Side-chain replacements in a minibinder against methylated-DNA--protein-cysteine methyltransferase

The target is methylated-DNA--protein-cysteine methyltransferase from Chloroflexota, or possibly one domain of it.

Target sequence: MYQAALDTPIGRLMIEGTRKAVTAVRWVTPDVPVGKGCKVVIQARKQLREYFEGKRRTFDVPISLDRLTDFQRAVLMEVRSVGYGETITYAEIARRLKKATAPRAVGQANARNPINIIVPCHRVLSSNGKLTGYAGGVQAKAWLLKHEQAVLV

Starting binder sequence: MMRFLFEFFKEHVGNPLFSERSLKLQIKHFRNRARDFLARLPKGSPEYRRKAREYARMYREMQRLLRERRRRERRQ

Backbone model:
């Protein structure tokens, strides 16, 4: 496993992966030690830095969701399709997956997203627009959404 | 948007889980967004001047709060 870290306005990100793909982007405390890097995680760190600087809207690094269940992966593939500055609801994702009675399960899968920001779980809202189900917390989710709106304006 | 970023900083400047480096990045982000917003206004217009003064006050207050945090940390 290879690692790189990135300090951002809303905390420290740990980027993890293999030589072939990013497997995790997760929020960590500032004191977490950082292991050895490789080309893939260093590229992801560069692109995430550019995202926070307002210079990047899309990511083109390889990712892997192989360790997730089929349902979790299906949810996150729908999440991955949500564009920069756009949002979707848990209920709409559930409808797209023919699981209209399971928006809570969609929310749980979204909250377990291992690759934050690159798979944009912060873009998924409850049907009333409330900010729930984000691993980095409600305030970080709000910050990311405001950031994307400011870049588009 | 600028009010949101300023209030976010005020909420977190005293939080030990936010490192000084992250707080400095928040201030840098604020300055960059202020420049982007002001660039959309006619330079020298009354609205430009009002917003520029408002953002400068927020920026100075964020710098002041960061200095206060540094003083508190030294006393520990």
């Amino acid at each position: 496993m290879y690692q790189a870290a990135l300090d951002t306005p809303i905390g420290r990100l740990m980027i993890e992966g293999t030589r072939k793909a990013v497997t995790a982007v997760r929020w960590v405390t500032p004191d977490v030690p950082v292991g050895k890097g490789c080309k893939v995680v260093i590229q992801a760190r560069k692109q995430l830095r550019e995202y926070f600087e307002g210079k990047r809207r899309t990511f083109d690094v390889p990712i892997s969701l192989d360790r997730l269940t089929d349902f979790q992966r299906a949810v996150l593939m729908e999440v991955r399709s949500v564009g920069y500055g756009e949002t979707i609801t848990y209920a709409e994702i559930a409808r797209r997956l023919k699981k209209a009675t399971a928006p809570r399960a969609v929310g749980q899968a979204n909250a377990r997203n291992p690759i934050n920001i690159i798979v944009p779980c912060h873009r998924v809202l409850s049907s009333n627009g409330k900010l729930t189900g984000y691993a980095g917390g409600v305030q970080a989710k709000a910050w990311l959404l405001k950031h994307e709106q400011a870049v588009l304006v | 948007m600028m009010r949101f970023l300023f209030e976010f900083f005020k909420e977190h400047v005293g939080n030990p889980l936010f490192s000084e480096r992250s707080l400095k990045l928040q201030i840098k982000h604020f300055r960059n967004r202020a420049r982007d917003f002001l660039a959309r206004l006619p330079k020298g217009s009354p609205e430009y001047r009002r917003k520029a003064r408002e953002y400068a006050r927020m920026y100075r207050e964020m710098q002041r709060l960061l200095r206060e945090r540094r003083r508190r940390e030294r006393r520990q």

All structures and binding changes described here are computational predictions, not experimental observations.

Round 1. The binder receives L25Y and Q26W, and the predicted outcome is a large decline in binding. In the starting design's second helix, L25 rests against target D7, T8 and P9, while Q26 touches P9 and hydrogen-bonds to its backbone. The variant cannot be placed reliably on the target, perhaps because two large rings crowd this site. The starting design remains the current lead.

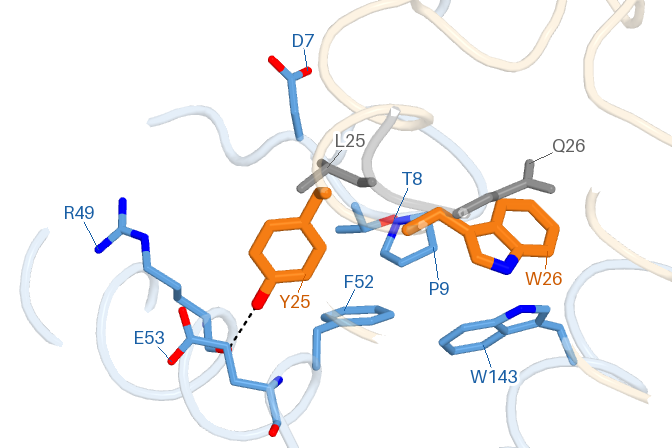
L25Y and Q26W near target D7, T8, P9 and W143, with old side chains in gray, new ones in orange and target residues in blue. Here and below, any dashes link polar atoms that lie close in one sampled model; the text counts only contacts that most of the models share.

Round 2. F4L and Q26F are predicted to weaken binding greatly. F4, in the binder's first helix, lies against A142, W143 and K146 of a target helix. Leucine offers less surface there, while phenylalanine again puts a ring beside target P9. Either could explain why no dependable complex emerges, and neither is kept.

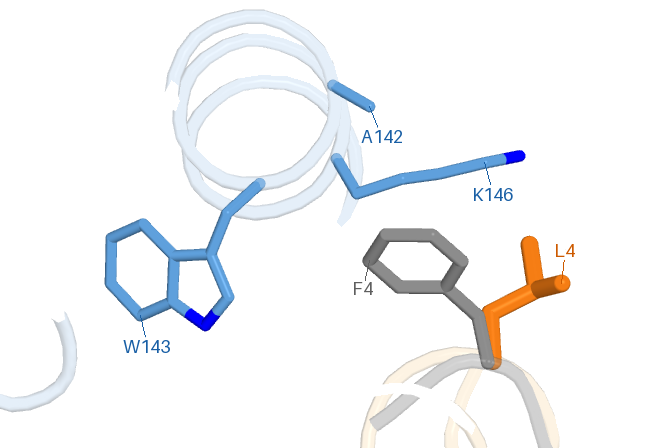
F4L with target A142, W143 and K146.

Round 3. Introducing M1E and F4D strongly disfavors binding in the model. Binder M1 originally touches target K146 and A150, beside the patch covered by F4. Although acids might pair with the lysine, the variant has no well-defined position, suggesting that charge is a poor substitute for nonpolar contact here. The current lead stands.

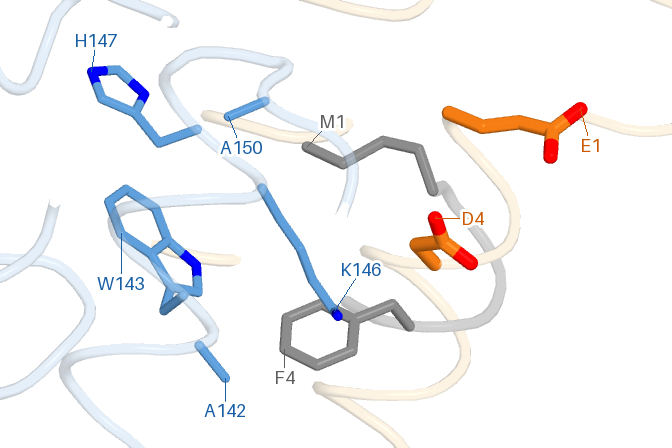
M1E and F4D with target A142, W143, K146, H147 and A150.

Round 4. Following F4V and S19V, the complex shows severely impaired predicted binding. Valine is short and less suited to a helix than the phenylalanine it replaces against target W143. S19, in the loop between the binder's helices, touches target P30. With the new arrangement unresolved, the loss cannot be assigned to one site, and both replacements are dropped.

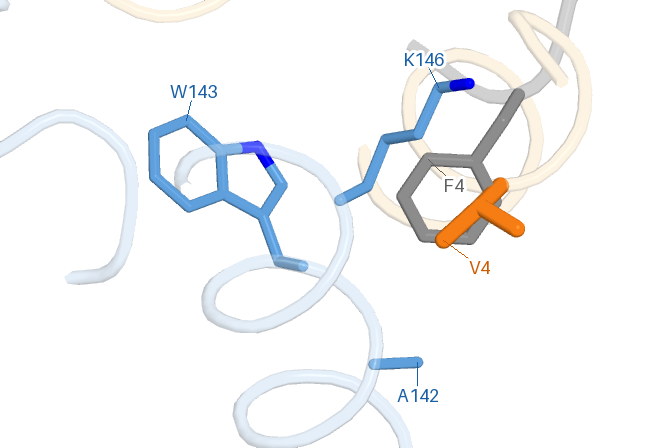
F4V with target A142, W143 and K146.

Round 5. The next replacements are L5N and F18Y, and the computed result is much poorer binding. In the current lead, L5 contacts target W143 and the loop residue F18 contacts target I10. Both replacements bring polar groups to nonpolar contacts, where they may lack hydrogen-bond partners. The variant finds no convincing placement and is set aside.

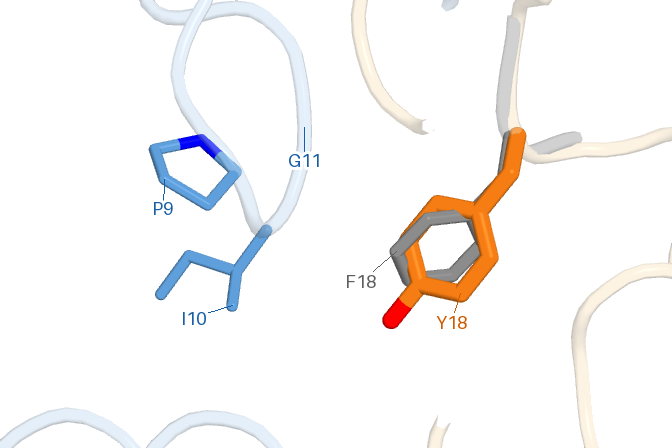
F18Y, overlaid on the earlier design's pose, with target P9, I10 and G11.

Round 6. R3E and Q26S are predicted to strengthen binding. Position 3 makes no consistent target contact with either side chain. S26 gives up glutamine's hydrogen bond to the backbone of target P9 but still touches that residue, and binder H29 now reaches P9 too. A smaller side chain may let the helix settle more closely, although an indirect effect of E3 cannot be excluded. This design becomes the current lead.

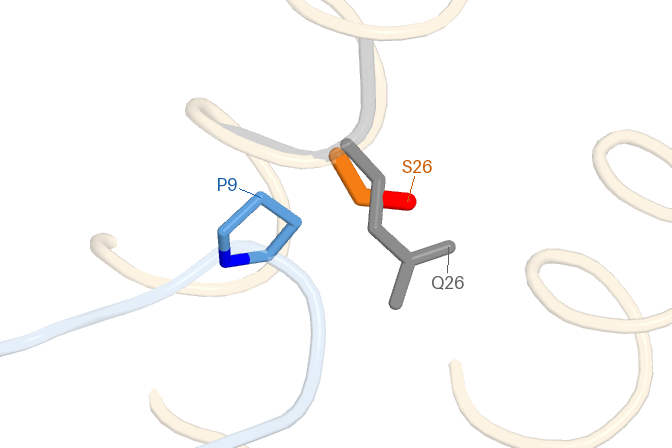
Q26S beside target P9.

Round 7. Together, L5I and S22L disfavor binding in the model. I5 still meets target W143, whereas L22 trades serine's hydrogen bond to the target T8 backbone for contact with D7 and G11. Binder F4 shifts from target A142 to H147, and binder L17 and R21 lose contact with target T29 and D7, respectively. The lost hydrogen bond and these shifts plausibly outweigh the new contacts. The current lead is retained.

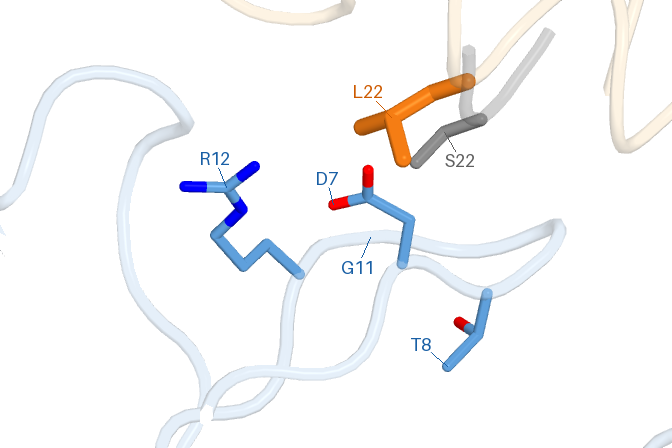
S22L with target D7, T8, G11 and R12.

Round 8. Following L5A and F8I, predicted binding is greatly impaired. Binder F8 spans target I10, Q139 and W143, linking a target loop to a helix, and L5 also leans on W143. Shrinking both probably leaves the tryptophan poorly covered, though the variant's placement is too uncertain to show this. Neither replacement is carried forward.

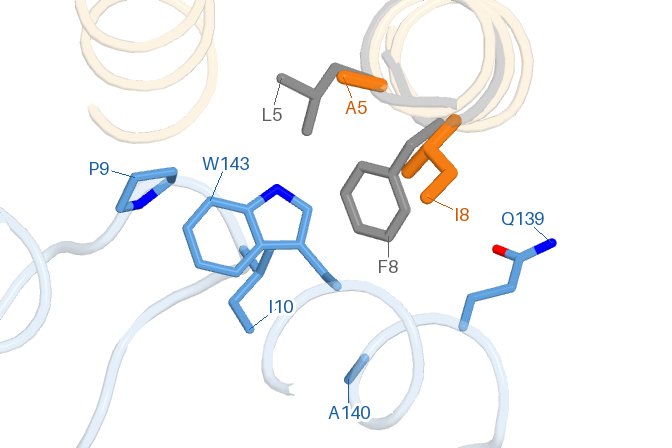
L5A and F8I, overlaid on the earlier design's pose, with target P9, I10, Q139, A140 and W143.

Round 9. The binder is given S19R and H29M, and the expected outcome is a steep decline in binding. H29 sits against target P9 and W143, and methionine lacks its flat ring and polar nitrogens. Arginine adds length and charge where S19 meets target P30. No trustworthy complex is available to distinguish these effects, and the current lead is unchanged.

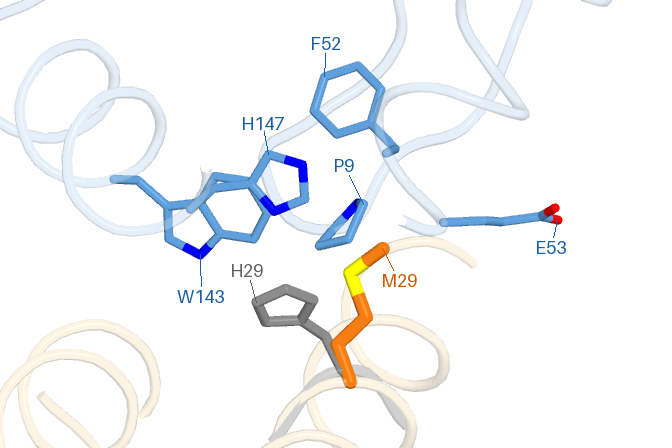
H29M, overlaid on the earlier design's pose, with target P9, F52, E53, W143 and H147.

Round 10. S19K and S26W are computed to weaken binding sharply. The two serines touch target P30 and P9, respectively, and the variant that enlarges them has no settled position. As in rounds 1 and 2, a ring at position 26 accompanies a large loss, consistent with limited room beside P9, though K19 may contribute. Both serines stay.

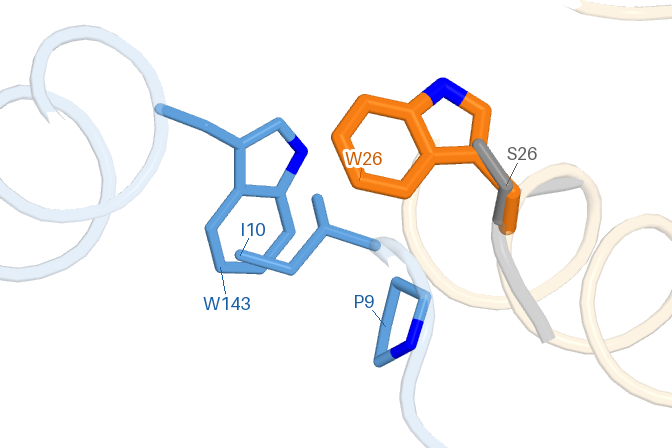
S26W, overlaid on the earlier design's pose, with target P9, I10 and W143.

Round 11. Pairing F8V with L25Q heavily disfavors modelled binding. Valine is probably too short to span target I10, Q139 and W143 as F8 does, and glutamine makes the contact with target D7, T8 and P9 more polar. The binder can no longer be positioned with any certainty, and the pair is discarded.

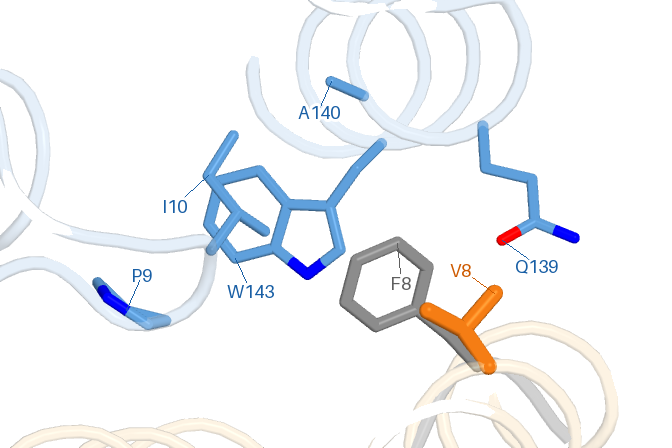
F8V, overlaid on the earlier design's pose, with target P9, I10, Q139, A140 and W143.

Round 12. After L17G and S22K, the complex shows far weaker predicted binding. Glycine removes the side chain that touches target T29 and may loosen the binder's loop. Lysine is unlikely to reproduce the short hydrogen-bonding reach of S22 to the target T8 backbone. These remain inferences, since the variant's contacts are undetermined, and the current lead holds.

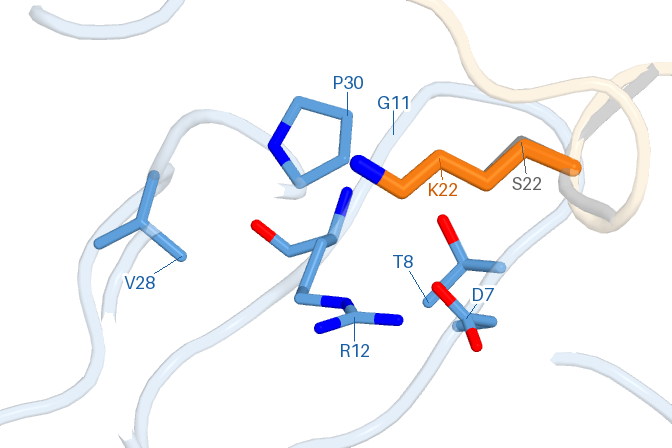
S22K, overlaid on the earlier design's pose, with target D7, T8, G11, R12, V28 and P30.

Round 13. The binder receives E11N and R21P, and the predicted outcome is an improvement in binding. In the current lead, E11 hydrogen-bonds to target Q139, which N11 only grazes. P21 keeps arginine's contact with target D7, and binder S22 gains contact with target G11 and a hydrogen bond to its backbone. Proline often suits the first turn of a helix and may steady this one, although its effect is not isolated. The variant takes over as the current lead.

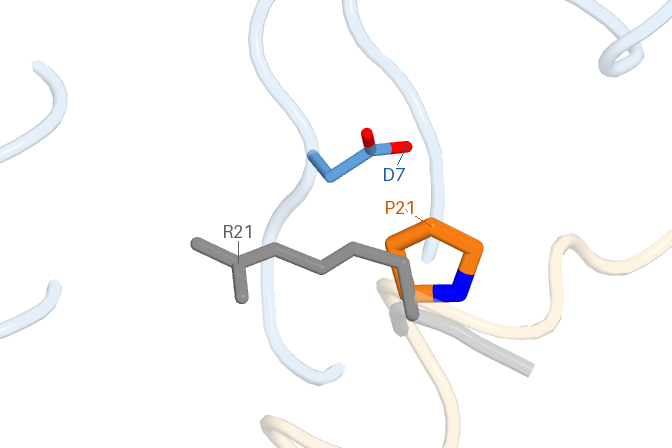
R21P beside target D7.

Round 14. L5F and F37R are expected to strengthen binding. Where L5 touches only target W143, F5 reaches W143, K146 and H147, and binder H29 gains a hydrogen bond to H147. Position 37 has no lasting target contact before or after. Binder L17 loses target T29, F18 loses a contact with target G11, and S22 loses its hydrogen bond to G11. Broader coverage of the target helix plausibly outweighs these losses, though R37 could act indirectly. Both replacements enter the current lead.

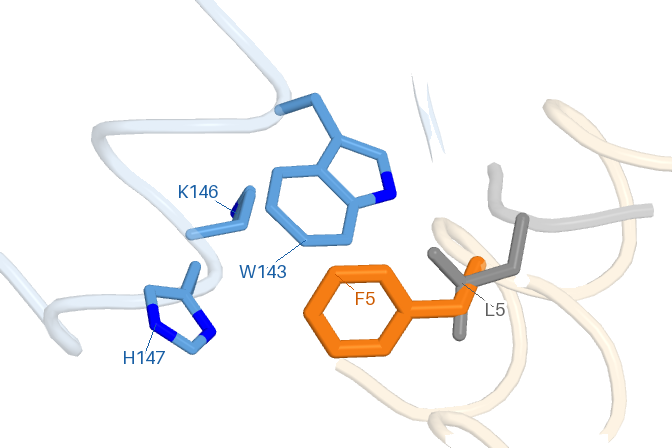
L5F with target W143, K146 and H147.

Round 15. Combining F8H and S26A has a roughly neutral influence on predicted binding. H8 keeps contact with target I10 and W143 but not Q139, and A26 touches target P9 as serine does. A flat ring at position 8 and a small residue at 26 appear sufficient, unless opposing effects cancel. The current lead keeps F8 and S26.

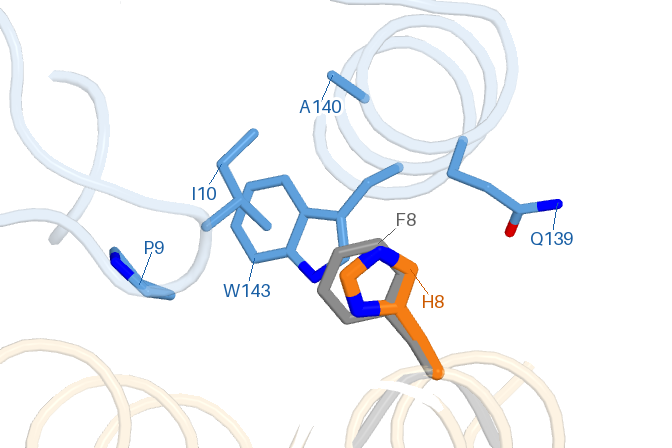
F8H with target P9, I10, Q139, A140 and W143.

Round 16. Following L17Y and F18Y, computed binding is drastically impaired. L17 only brushes target P30 in the current lead, while F18 rests on target I10. No credible complex forms. As in round 5, the hydroxyl of Y18 may fit poorly beside I10, but the bulk of Y17 could also be responsible. Neither is adopted.

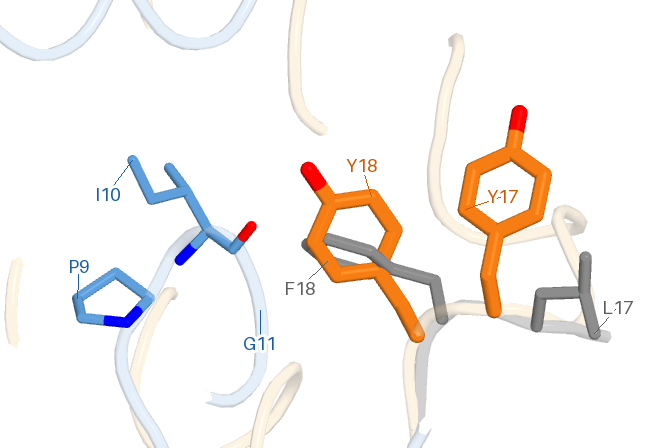
L17Y and F18Y, overlaid on the earlier design's pose, with target P9, I10 and G11.

The best design overall is that of round 14, carrying R3E, L5F, E11N, R21P, Q26S and F37R. Its interface is modelled with confidence, and it is predicted to bind far better than the starting design.

Final binder sequence: MMEFFFEFFKNHVGNPLFSEPSLKLSIKHFRNRARDRLARLPKGSPEYRRKAREYARMYREMQRLLRERRRRERRQ

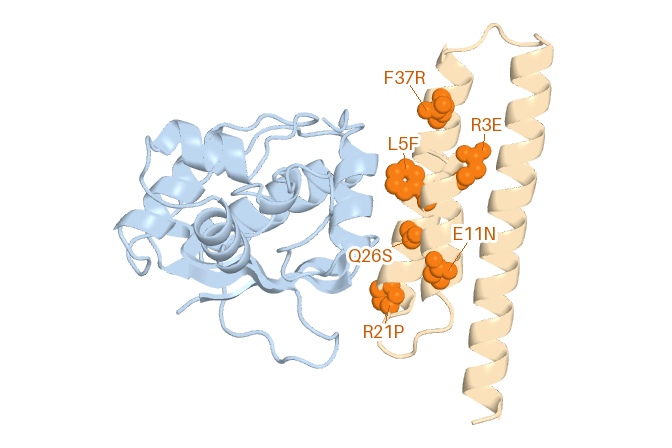
The whole final complex, with the target in pale blue, the binder in pale orange and side chains that differ from the start as orange spheres.

The predictions favor a binder that covers both the target helix around W143 and the target segment from D7 to I10. At the helix, they favor aromatic rings at binder positions 4, 5 and 8 around W143, with F8 also reaching target I10 and histidine apparently tolerated in its place. Binder H29 bridges target P9 and W143. Hydrogen bonds run from binder H29 and R33 to target H147, and from binder H12 to target Q139.

Along the D7 to I10 segment, the favored binder has nonpolar F18 and L25, proline at 21, a serine at 22 that bonds to the target T8 backbone, and serine or alanine at 26 beside target P9. Serine also remains at 19, next to target P30.

The predictions argue against rings at binder position 26, larger residues at 19 or 22, tyrosine at 18, and small, aliphatic or polar substitutes for the rings at 4, 5 and 8, apart from histidine at 8. Because every replacement is tested in a pair, these preferences are inferred from recurring patterns and contacts rather than established for single positions.